A site built from small aliphatic side chains, glycines and a few charges poses a chemical problem: a binder must shield the nonpolar atoms from water without stranding the polar groups among them. The target here, an AlpA family transcriptional regulator from Frankiaceae, presented such a surface on its strands and loops, and the binder was an antibody Fv.

Target sequence: MGIPKLWTSKDVAGRLKVSSERVRQLSHRDDFPEPVGEVGHIRVWAENDVEEWIAKNRPDKADG

Starting design: VH: QVQLVESGGGVVQPGRSLRLSCAASGFTVSDYTMHWVRQAPGKGLEWVALILPFGDKAYYADSVKGRFTISRDNSKNTVYLQVNTLRAEDTALYYCARLLFLFDRFELSNFDYWGQGTLVTVSS VL: QSVLTQPPSVSAAPGQMVTISCSGSSSNIGSYEVSWYQHLPGTAPKLLIYDNNKRPSGIPDRFSGSKSGTSVTLGITGLQTGDEADYYCGTLDDNIGEIVFGGGTKLTVL

The predicted pose of the binder on its target:
């Protein structure tokens, strides 16, 4: 499998329509997906892991 | 001084395996995304694989998926490419490259340092 | 066949200028920042331009980059014989899920 779309905290914040600080808080929850990597000080998540989490935990924001 | 030195290439028959090494100096390899890029004779550059610094997640070009494995040994400050089930089309000069660090944004394709390459020739 | 299209060769005299084009699509150049590499035969490739138009430390300002839509251009002014090399554009393609390069452009300084 090739490189998936990778999201930063800013991308997650845009998807959830919350602040980047709120995403930082969410990222410390045990149920929030693990980042697939960190480049410098920027953590990155796979898009599909975040969408799966949204579908389970924020159904009000899920579109599929 | 940042330096990348590849080794482990050679002449091998189809179906055989090699392990390529990329010894890094002047930086800590575990802090960076590291890539392999190859160049077949008379051809251009082709991206092969990357390994991310956190969690060692790796991604591969479709042409090598299932046959090649990128890995890292932090105690030796070295990146590896295990190249299995080699085919004639895998003949190439294999470069190790470091992803440029950008403080303010994420990017995967800016390779600020490259090694000199190690040659793999797959020949009957 | 490269996903990104570059002319196979360009040439100009010392002191002149040249441009090298790189054309892609919305899944690559249209969506992601582009880098340029100089590859002198027998040496490691060298980053010339990143993020479409930025120069790493040590790259002189006679090298420049620009982006318009799904295409980028490398400009080289004040050509020197030492600029004879192959030049590659590179970026992410999110349809393929790979980093892709142009086919390369051989610059000859005559």
């Amino acid at each position: 499998m090739g490189i998936p779309k990778l999201w930063t905290s800013k991308d997650v914040a845009g998807r959830l329509k919350v602040s980047s600080e709120r995403v930082r808080q969410l990222s410390h929850r045990d149920d929030f997906p693990e980042p697939v990597g960190e480049v410098g000080h920027i953590r990155v998540w796979a898009e599909n892991d975040v969408e799966e989490w949204i579908a389970k935990n924020r159904p009000d924001k899920a579109d599929g | 001084q940042v330096q990348l030195v590849e080794s482990g290439g050679g002449v091998v028959q189809p179906g055989r395996s090699l392990r390529l090494s990329c010894a890094a100096s002047g930086f800590t390899v575990s802090d960076y995304t590291m890539h392999w890029v190859r160049q077949a004779p008379g051809k251009g550059l082709e991206w092969v694989a990357l390994i991310l610094p956190f969690g060692d997640k790796a991604y591969y070009a479709d042409s090598v998926k299932g046959r090649f494995t990128i890995s890292r040994d932090n105690s030796k400050n070295t990146v590896y490419l295990q190249v299995n089930t080699l085919r004639a089309e895998d003949t190439a000069l294999y470069y190790c490259a470091r992803l440029l660090f950008l403080f303010d944004r994420f990017e995967l394709s800016n390779f600020d340092y490259w090694g000199q390459g190690t040659l793999v020739t797959v020949s009957s | 066949q490269s996903v990104l299209t570059q002319p196979p060769s360009v040439s100009a005299a010392p002191g002149q200028m040249v441009t090298i084009s790189c054309s892609g699509s919305s899944s690559n150049i249209g969506s992601y920042e582009v880098s340029w590499y100089q590859h002198l035969p027998g040496t490691a490739p060298k980053l010339l331009i990143y993020d479409n138009n930025k120069r790493p430390s040590g790259i002189p300002d006679r090298f420049s980059g620009s982006k318009s839509g799904t295409s980028v251009t490398l400009g080289i002014t004040g050509l020197q014989t030492g600029d004879e090399a192959d030049y590659y554009c590179g970026t992410l393609d999110d349809n393929i899920g790979e980093i892709v390069f142009g086919g390369g452009t051989k610059l000859t300084v005559l």

Structures were modelled, and computation rather than experiment decided whether a swap strengthened, weakened or maintained binding. Binder residues are marked HC (heavy chain) or LC (light chain) and numbered sequentially along each chain; unmarked residues belong to the target.

At the outset, HC Trp47, HC Leu50, HC Tyr59, HC Leu108 and LC Ile99 surrounded Ile3 in the target's N-terminal loop, while the binder's CDR-H2 and CDR-H3 loops covered the stretch from Val36 to Val44. Each step was made on the baseline, the best design up to that point.

Step 1 combined HC Phe54Trp with HC Leu108Gly, and benchmarked against the baseline, the variant ranked lower for predicted binding. The phenylalanine, in CDR-H2, had rested against Glu38, and the leucine, in CDR-H3, against Ile3. No reliable complex emerged, so crowding by the larger ring and a cavity beside Ile3 were only possible explanations.

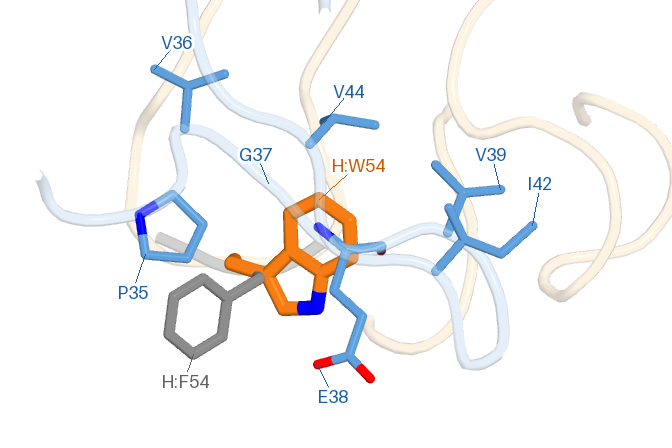
HC Phe54Trp is overlaid on the earlier pose, with the old side chain gray, the new one orange and target residues, including Gly37 and Glu38, blue. Only one of the repeated predictions is pictured each time, with dashes for its possible hydrogen bonds; the text counts only contacts that most of the models share.

Step 2 set HC Pro53Lys, HC Lys57Met and HC Tyr59Ile against the baseline: weaker, by prediction. These CDR-H2 positions had touched Val39, Val36 and the Gly2 to Pro4 segment, respectively. The variant could not be placed with confidence, and the loss of a rigid proline could not be separated from the other changes.

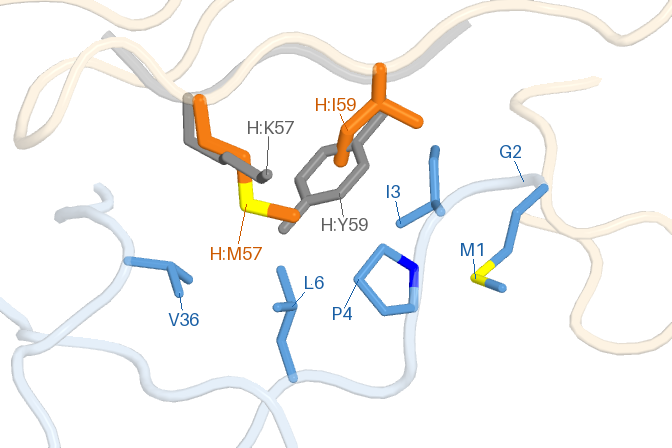
HC Tyr59Ile and HC Lys57Met are shown with target Ile3, Pro4 and Val36.

Had the swaps of step 3, HC Tyr59Ser, HC Leu102Ile and HC Arg105Lys, been adopted, the target would have been held far more weakly, according to the model. The new geometry was uncertain. Since the two CDR-H3 swaps were conservative and affected residues that only grazed Ile42, suspicion fell on removing the tyrosine ring from Ile3 and Pro4.

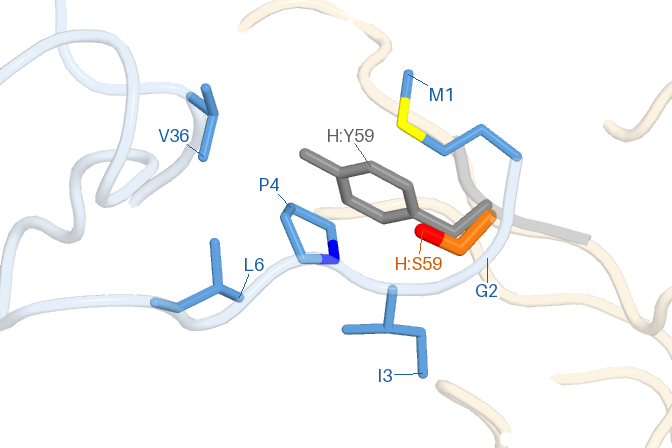
HC Tyr59Ser is overlaid on the earlier pose near target Gly2, Ile3 and Pro4.

What HC Leu99Thr, HC Phe101Glu and LC Gly97Ser produced in step 4 was weaker predicted binding, with no dependable structure. HC Leu99 had lacked a steady contact, but HC Phe101 had covered Val39 and Gly40, and LC Gly97, in CDR-L3, had shared a backbone hydrogen bond with Ile3. Either patch might have been disturbed.

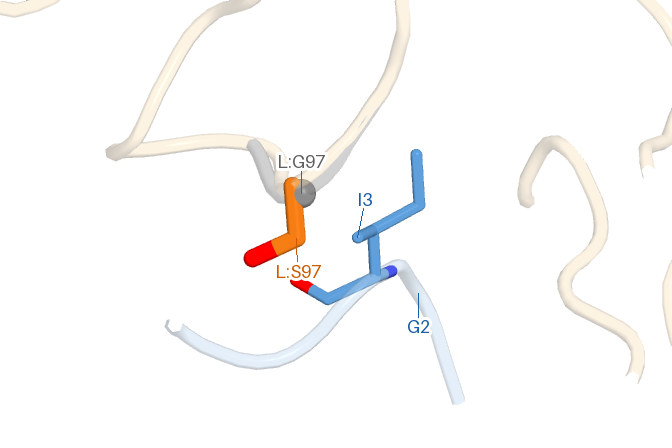
LC Gly97Ser is overlaid on the earlier pose beside target Gly2 and Ile3.

Step 5 introduced HC Tyr59Val, HC Phe101Thr and HC Phe106Ser, and the variant ranked far below the baseline for computed binding. Three aromatic rings disappeared together, including that of HC Phe106, which had bridged Leu6, Val39 and Val44. The smaller replacements probably buried less nonpolar surface, although their positions remained unresolved.

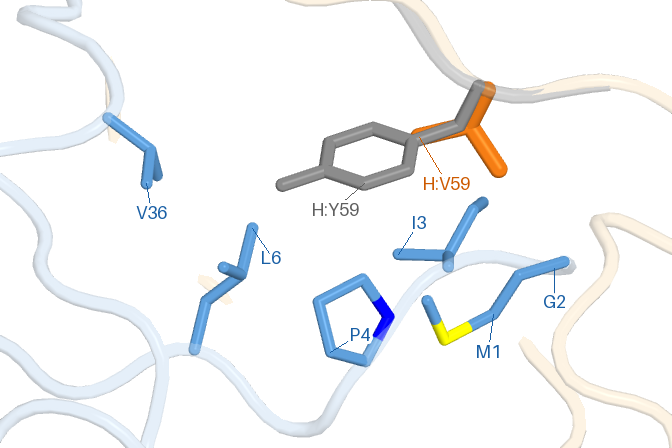
HC Tyr59Val is overlaid on the earlier pose near target Ile3 and Pro4.

Step 6 compared HC Leu52Lys alone with the baseline: far weaker in the prediction. The CDR-H2 leucine had lain against Val36 and Gly37, and with lysine no convincing complex formed. Burying a charge is costly without a partner to replace its water, and neither residue offered an opposite charge, which suggested a need for a nonpolar side chain here.

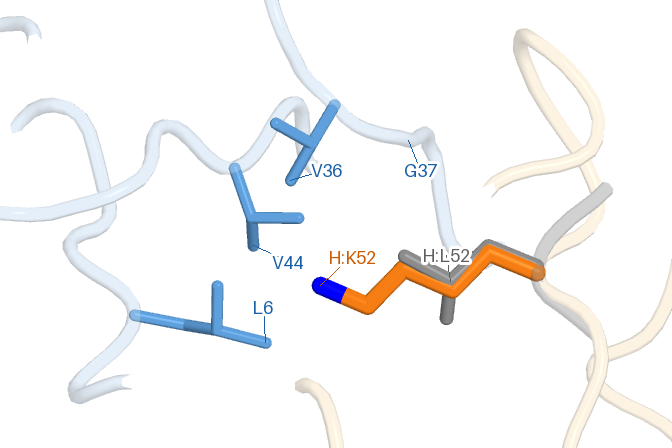
HC Leu52Lys is overlaid on the earlier pose beside target Val36 and Gly37.

With HC Leu52Asp, HC Pro53Met and HC Arg105Gly in step 7, the target was expected to be held far more weakly. The original residues had met Val36 and Gly37, Val39 and, faintly, Ile42; their replacements could not be located reliably. The result fitted an intolerance of either charge at HC position 52, though the accompanying swaps may have contributed.

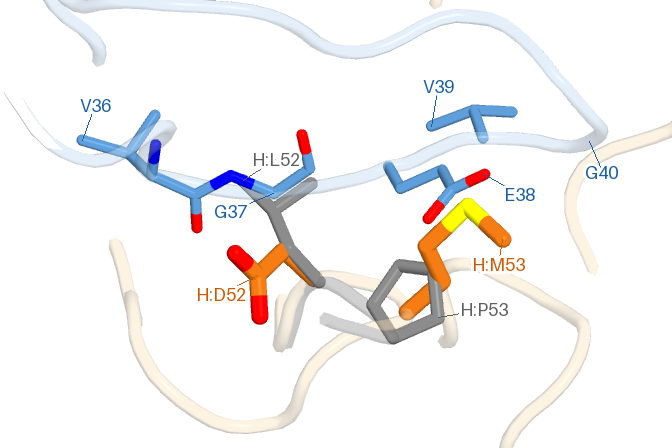
HC Pro53Met and HC Leu52Asp are overlaid on the earlier pose along target Val36 to Gly40.

In step 8, HC Phe101Ser, HC Leu102Asn and LC Asp94Ser produced weaker modelled binding. Polar groups replaced nonpolar ones near Val39, Gly40 and Ile42, and CDR-L3 lost the carboxylate beside Lys5. Without a trustworthy structure, the cost could not be apportioned, and the starting design remained the baseline.

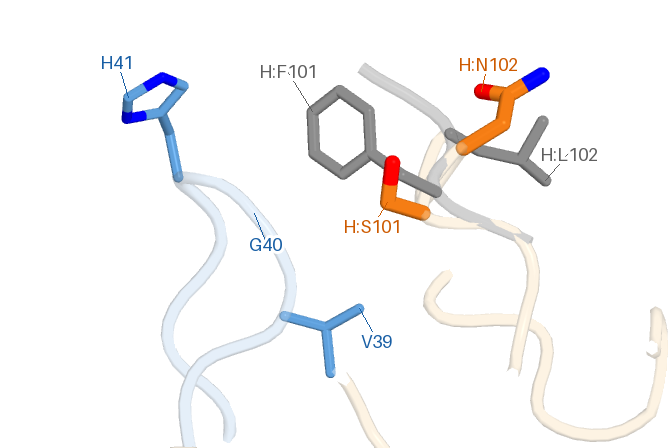
HC Phe101Ser and HC Leu102Asn are overlaid on the earlier pose near target Val39, Gly40 and His41.

Step 9 made the single swap HC Phe54Gly, which ranked higher than the baseline for predicted binding. Where the ring had leaned on Glu38, glycine merely brushed Val36 to Glu38. However, neighbouring HC Pro53 gained a backbone hydrogen bond with Glu38, while HC Tyr59 lost touch with Gly2. Removing the side chain apparently let the loop settle against the target strand. The swap was carried forward.

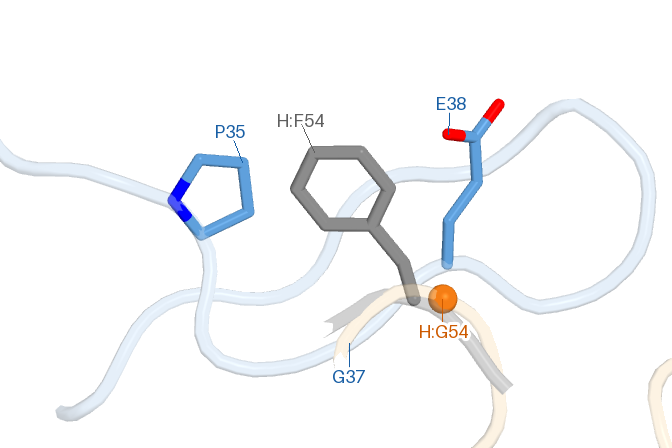
HC Phe54Gly is shown with target Pro35, Gly37 and Glu38.

Step 10 set HC Pro53Tyr against this new baseline: about equivalent, as computed. Tyrosine lay along Gly37 to Val39, and HC Phe103 engaged Ile42. In exchange, the backbone bond to Glu38 vanished, HC Leu52 left Gly37, and HC Phe101 and HC Phe106 left Val39. Gains and losses seemed to cancel, and proline stayed.

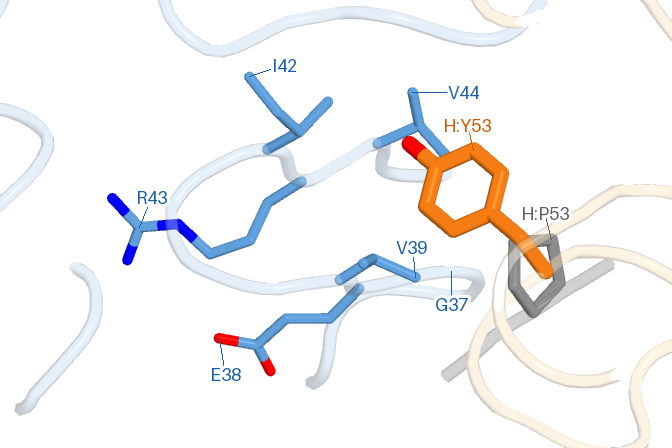
HC Pro53Tyr is shown with target Gly37, Glu38 and Val39.

Had HC Pro53Tyr, HC Phe101Glu and HC Phe106Leu been adopted in step 11, the predicted hold on the target would have been about equally tight. Glutamate made no steady contact, and leucine kept Leu6 but gave up Val39 and Val44. The tyrosine, spanning Gly37 to Val39 and reaching Ile42, may have compensated, as may the return of HC Tyr59 to Gly2. The baseline was unchanged.

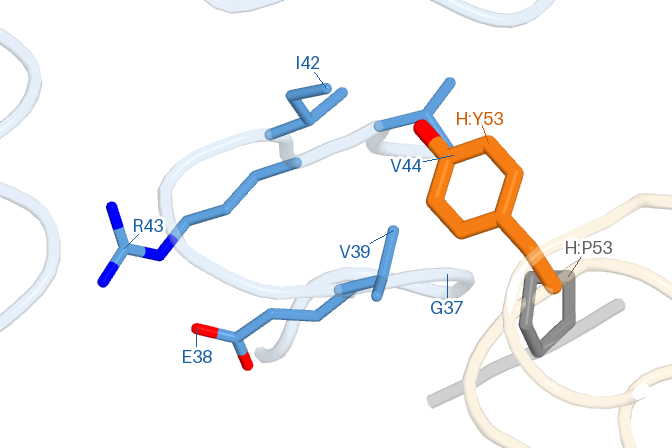
HC Pro53Tyr is shown with target Gly37 to Val39 and Ile42.

What HC Leu52Asn, HC Gly54Trp and LC Asp94Ser produced in step 12 was far weaker computed binding, with no credible arrangement of the partners. The aspartate had only skimmed Lys5 in this baseline. The likelier causes were a polar amide facing Val36 and renewed bulk where glycine had been favored.

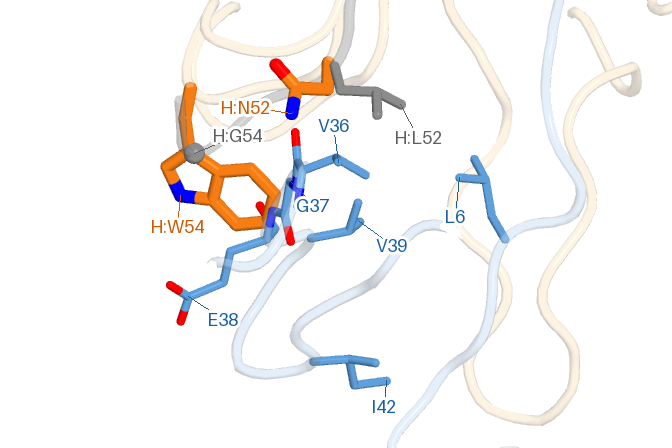
HC Leu52Asn and HC Gly54Trp are overlaid on the earlier pose along target Val36 to Val39.

Step 13 tested HC Tyr59Arg alone, and benchmarked against the baseline, it ranked far lower for modelled binding. Tyrosine had laid a broad, uncharged face against Ile3 and Pro4, whereas the arginine variant found no well-defined fit. A flexible cation presumably could not stand in for that ring, in keeping with every earlier combination that replaced it.

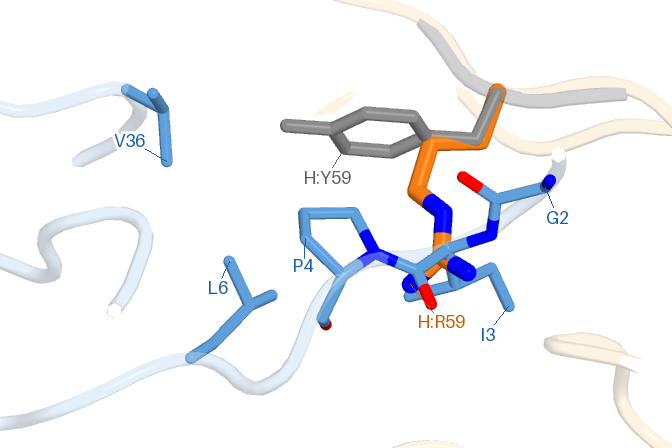
HC Tyr59Arg is overlaid on the earlier pose near target Ile3 and Pro4.

Step 14 weighed HC Gly54Phe, HC Phe103Gly and LC Gly97Ser against the baseline: far weaker, by prediction. The restored ring touched Val36 to Val39 and Val44, but HC Pro53 lost its backbone bond to Glu38. LC Ser97 met Gly2 and lacked the glycine's backbone bond to Ile3, while HC position 103 still only grazed Ile42. Added side-chain contact apparently did not repay a poorer backbone fit.

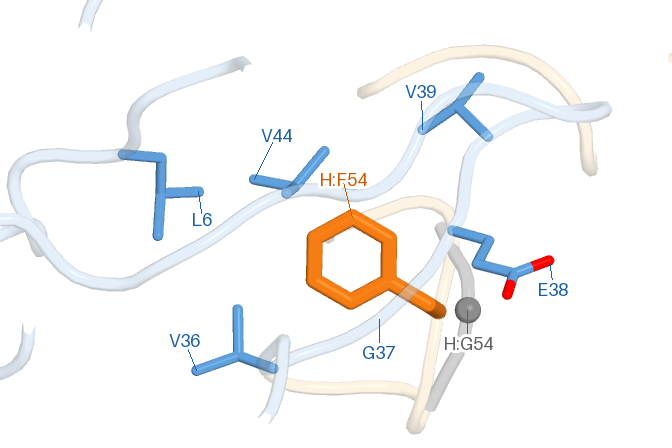
HC Gly54Phe is shown near target Val36 to Val39, with the old binder laid onto the new pose.

With HC Lys57Asp and HC Phe101Met in step 15, the target was expected to be held more weakly. Aspartate preserved the contact with Val36, and methionine touched Gly40 where phenylalanine had touched Val39. These modest shifts did not clearly explain the result, though the charge reversal might have mattered. Neither swap was kept.

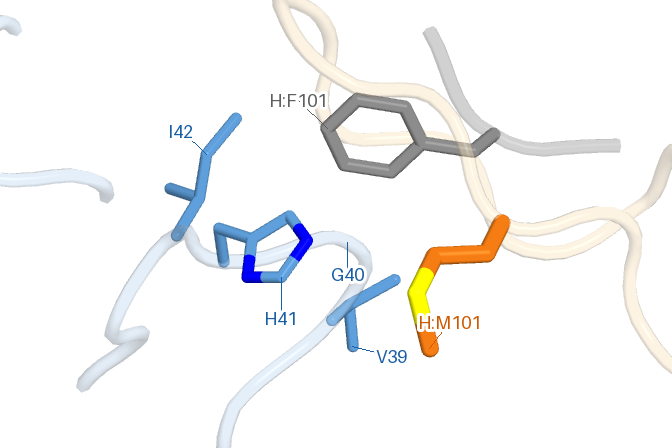
HC Phe101Met is shown with target Val39 to Ile42.

What HC Phe101Gln and LC Leu92Tyr produced in step 16 was tighter predicted binding. Glutamine maintained the contact with Val39. In CDR-L3, leucine had scarcely reached Ile3, whereas tyrosine pressed against it and hydrogen-bonded to the backbone of Ile3, Pro4 and Lys5. A ring tipped with a hydroxyl suits a loop exposing both hydrocarbon and peptide groups, making tyrosine a plausible contributor, although neither swap was tested alone. Both entered the baseline.

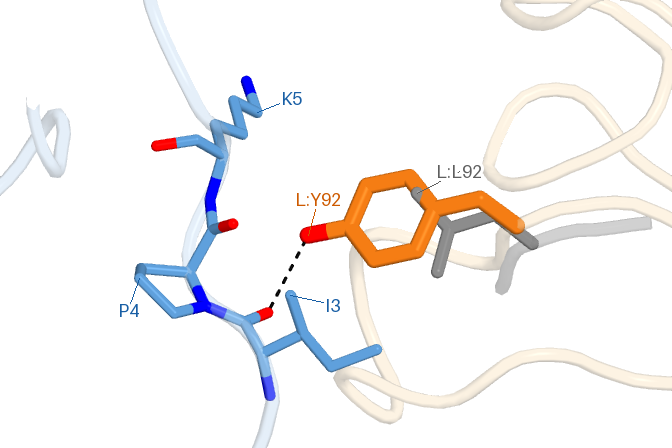
LC Leu92Tyr is shown with target Ile3, Pro4 and Lys5.

Step 17 brought in HC Leu52Phe, HC Asp56Gly and LC Asp94Tyr, and the variant ranked about equally with the baseline for computed binding. Phenylalanine added Val39 to the leucine's contacts, glycine came lightly against Val36, and HC Lys57 gained a backbone bond to that valine. Offsetting this, perhaps, were the lost salt bridge from LC Asp94 to Lys5 and the lost hydrogen bonds from LC Tyr92 to Lys5 and HC Pro53 to Glu38. The swaps were set aside.

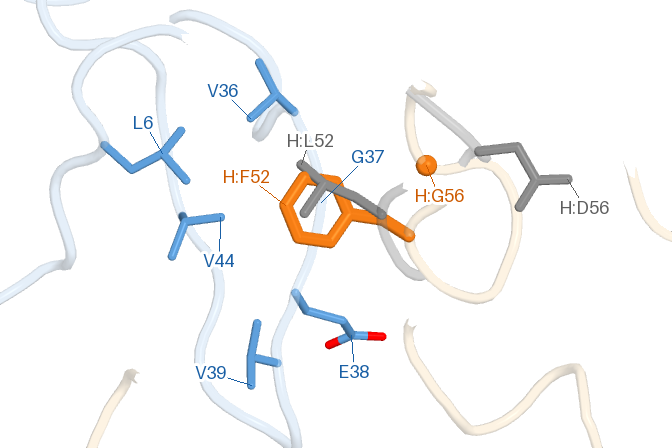
HC Leu52Phe and HC Asp56Gly are shown with target Val36 to Val39.

Step 18 set HC Thr33Val, HC Leu52Phe and HC Phe103Glu against the baseline: stronger, as predicted. In CDR-H1, valine settled against Val39, which threonine had hardly reached. Phenylalanine left Gly37 and spanned Leu6, Val36 and Val39, while glutamate, like its predecessor, only brushed Ile42. Fuller nonpolar cover around Val39 probably outweighed the loss of the HC Pro53 bond to Glu38, but the credit belonged to the set, and all three were kept.

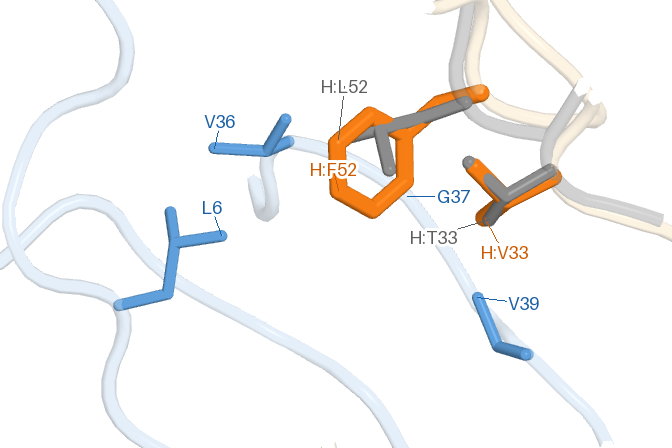
HC Leu52Phe and HC Thr33Val are shown with target Leu6, Val36, Gly37 and Val39.

This design was the best overall and ranked far above the start for predicted binding. It carried HC Thr33Val, HC Leu52Phe, HC Phe54Gly, HC Phe101Gln, HC Phe103Glu and LC Leu92Tyr.

Final design: VH: QVQLVESGGGVVQPGRSLRLSCAASGFTVSDYVMHWVRQAPGKGLEWVALIFPGGDKAYYADSVKGRFTISRDNSKNTVYLQVNTLRAEDTALYYCARLLQLEDRFELSNFDYWGQGTLVTVSS VL: QSVLTQPPSVSAAPGQMVTISCSGSSSNIGSYEVSWYQHLPGTAPKLLIYDNNKRPSGIPDRFSGSKSGTSVTLGITGLQTGDEADYYCGTYDDNIGEIVFGGGTKLTVL

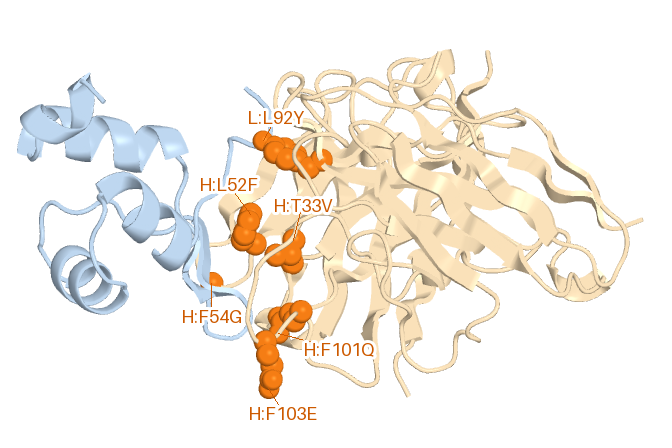
The whole final complex is shown with the target pale blue, the binder pale orange and the side chains that differ from the start as orange spheres.

The predictions favored a binder that gripped two neighbouring patches. At the N-terminal loop, they favored a nonpolar enclosure for Ile3, with tyrosine at HC position 59 also covering Pro4. Polar contacts completed that grip: LC Gly97 and LC Tyr92 bonded to the target backbone, and LC Asp94 paired with Lys5. Over Leu6, Val36, Val39 and Val44, the favored design placed a large hydrophobic residue at HC position 52, supported by HC Val33 and HC Phe106, with glycine at HC position 54 leaving room for the strand.

HC positions 101 and 103 accepted polar residues in some combinations, and the backbone bond to Glu38 proved dispensable. What the predictions argued against was charge or polarity at HC position 52, a bulky ring at HC position 54, and replacement of HC Tyr59, whether alone or together with other aromatic residues of the interface.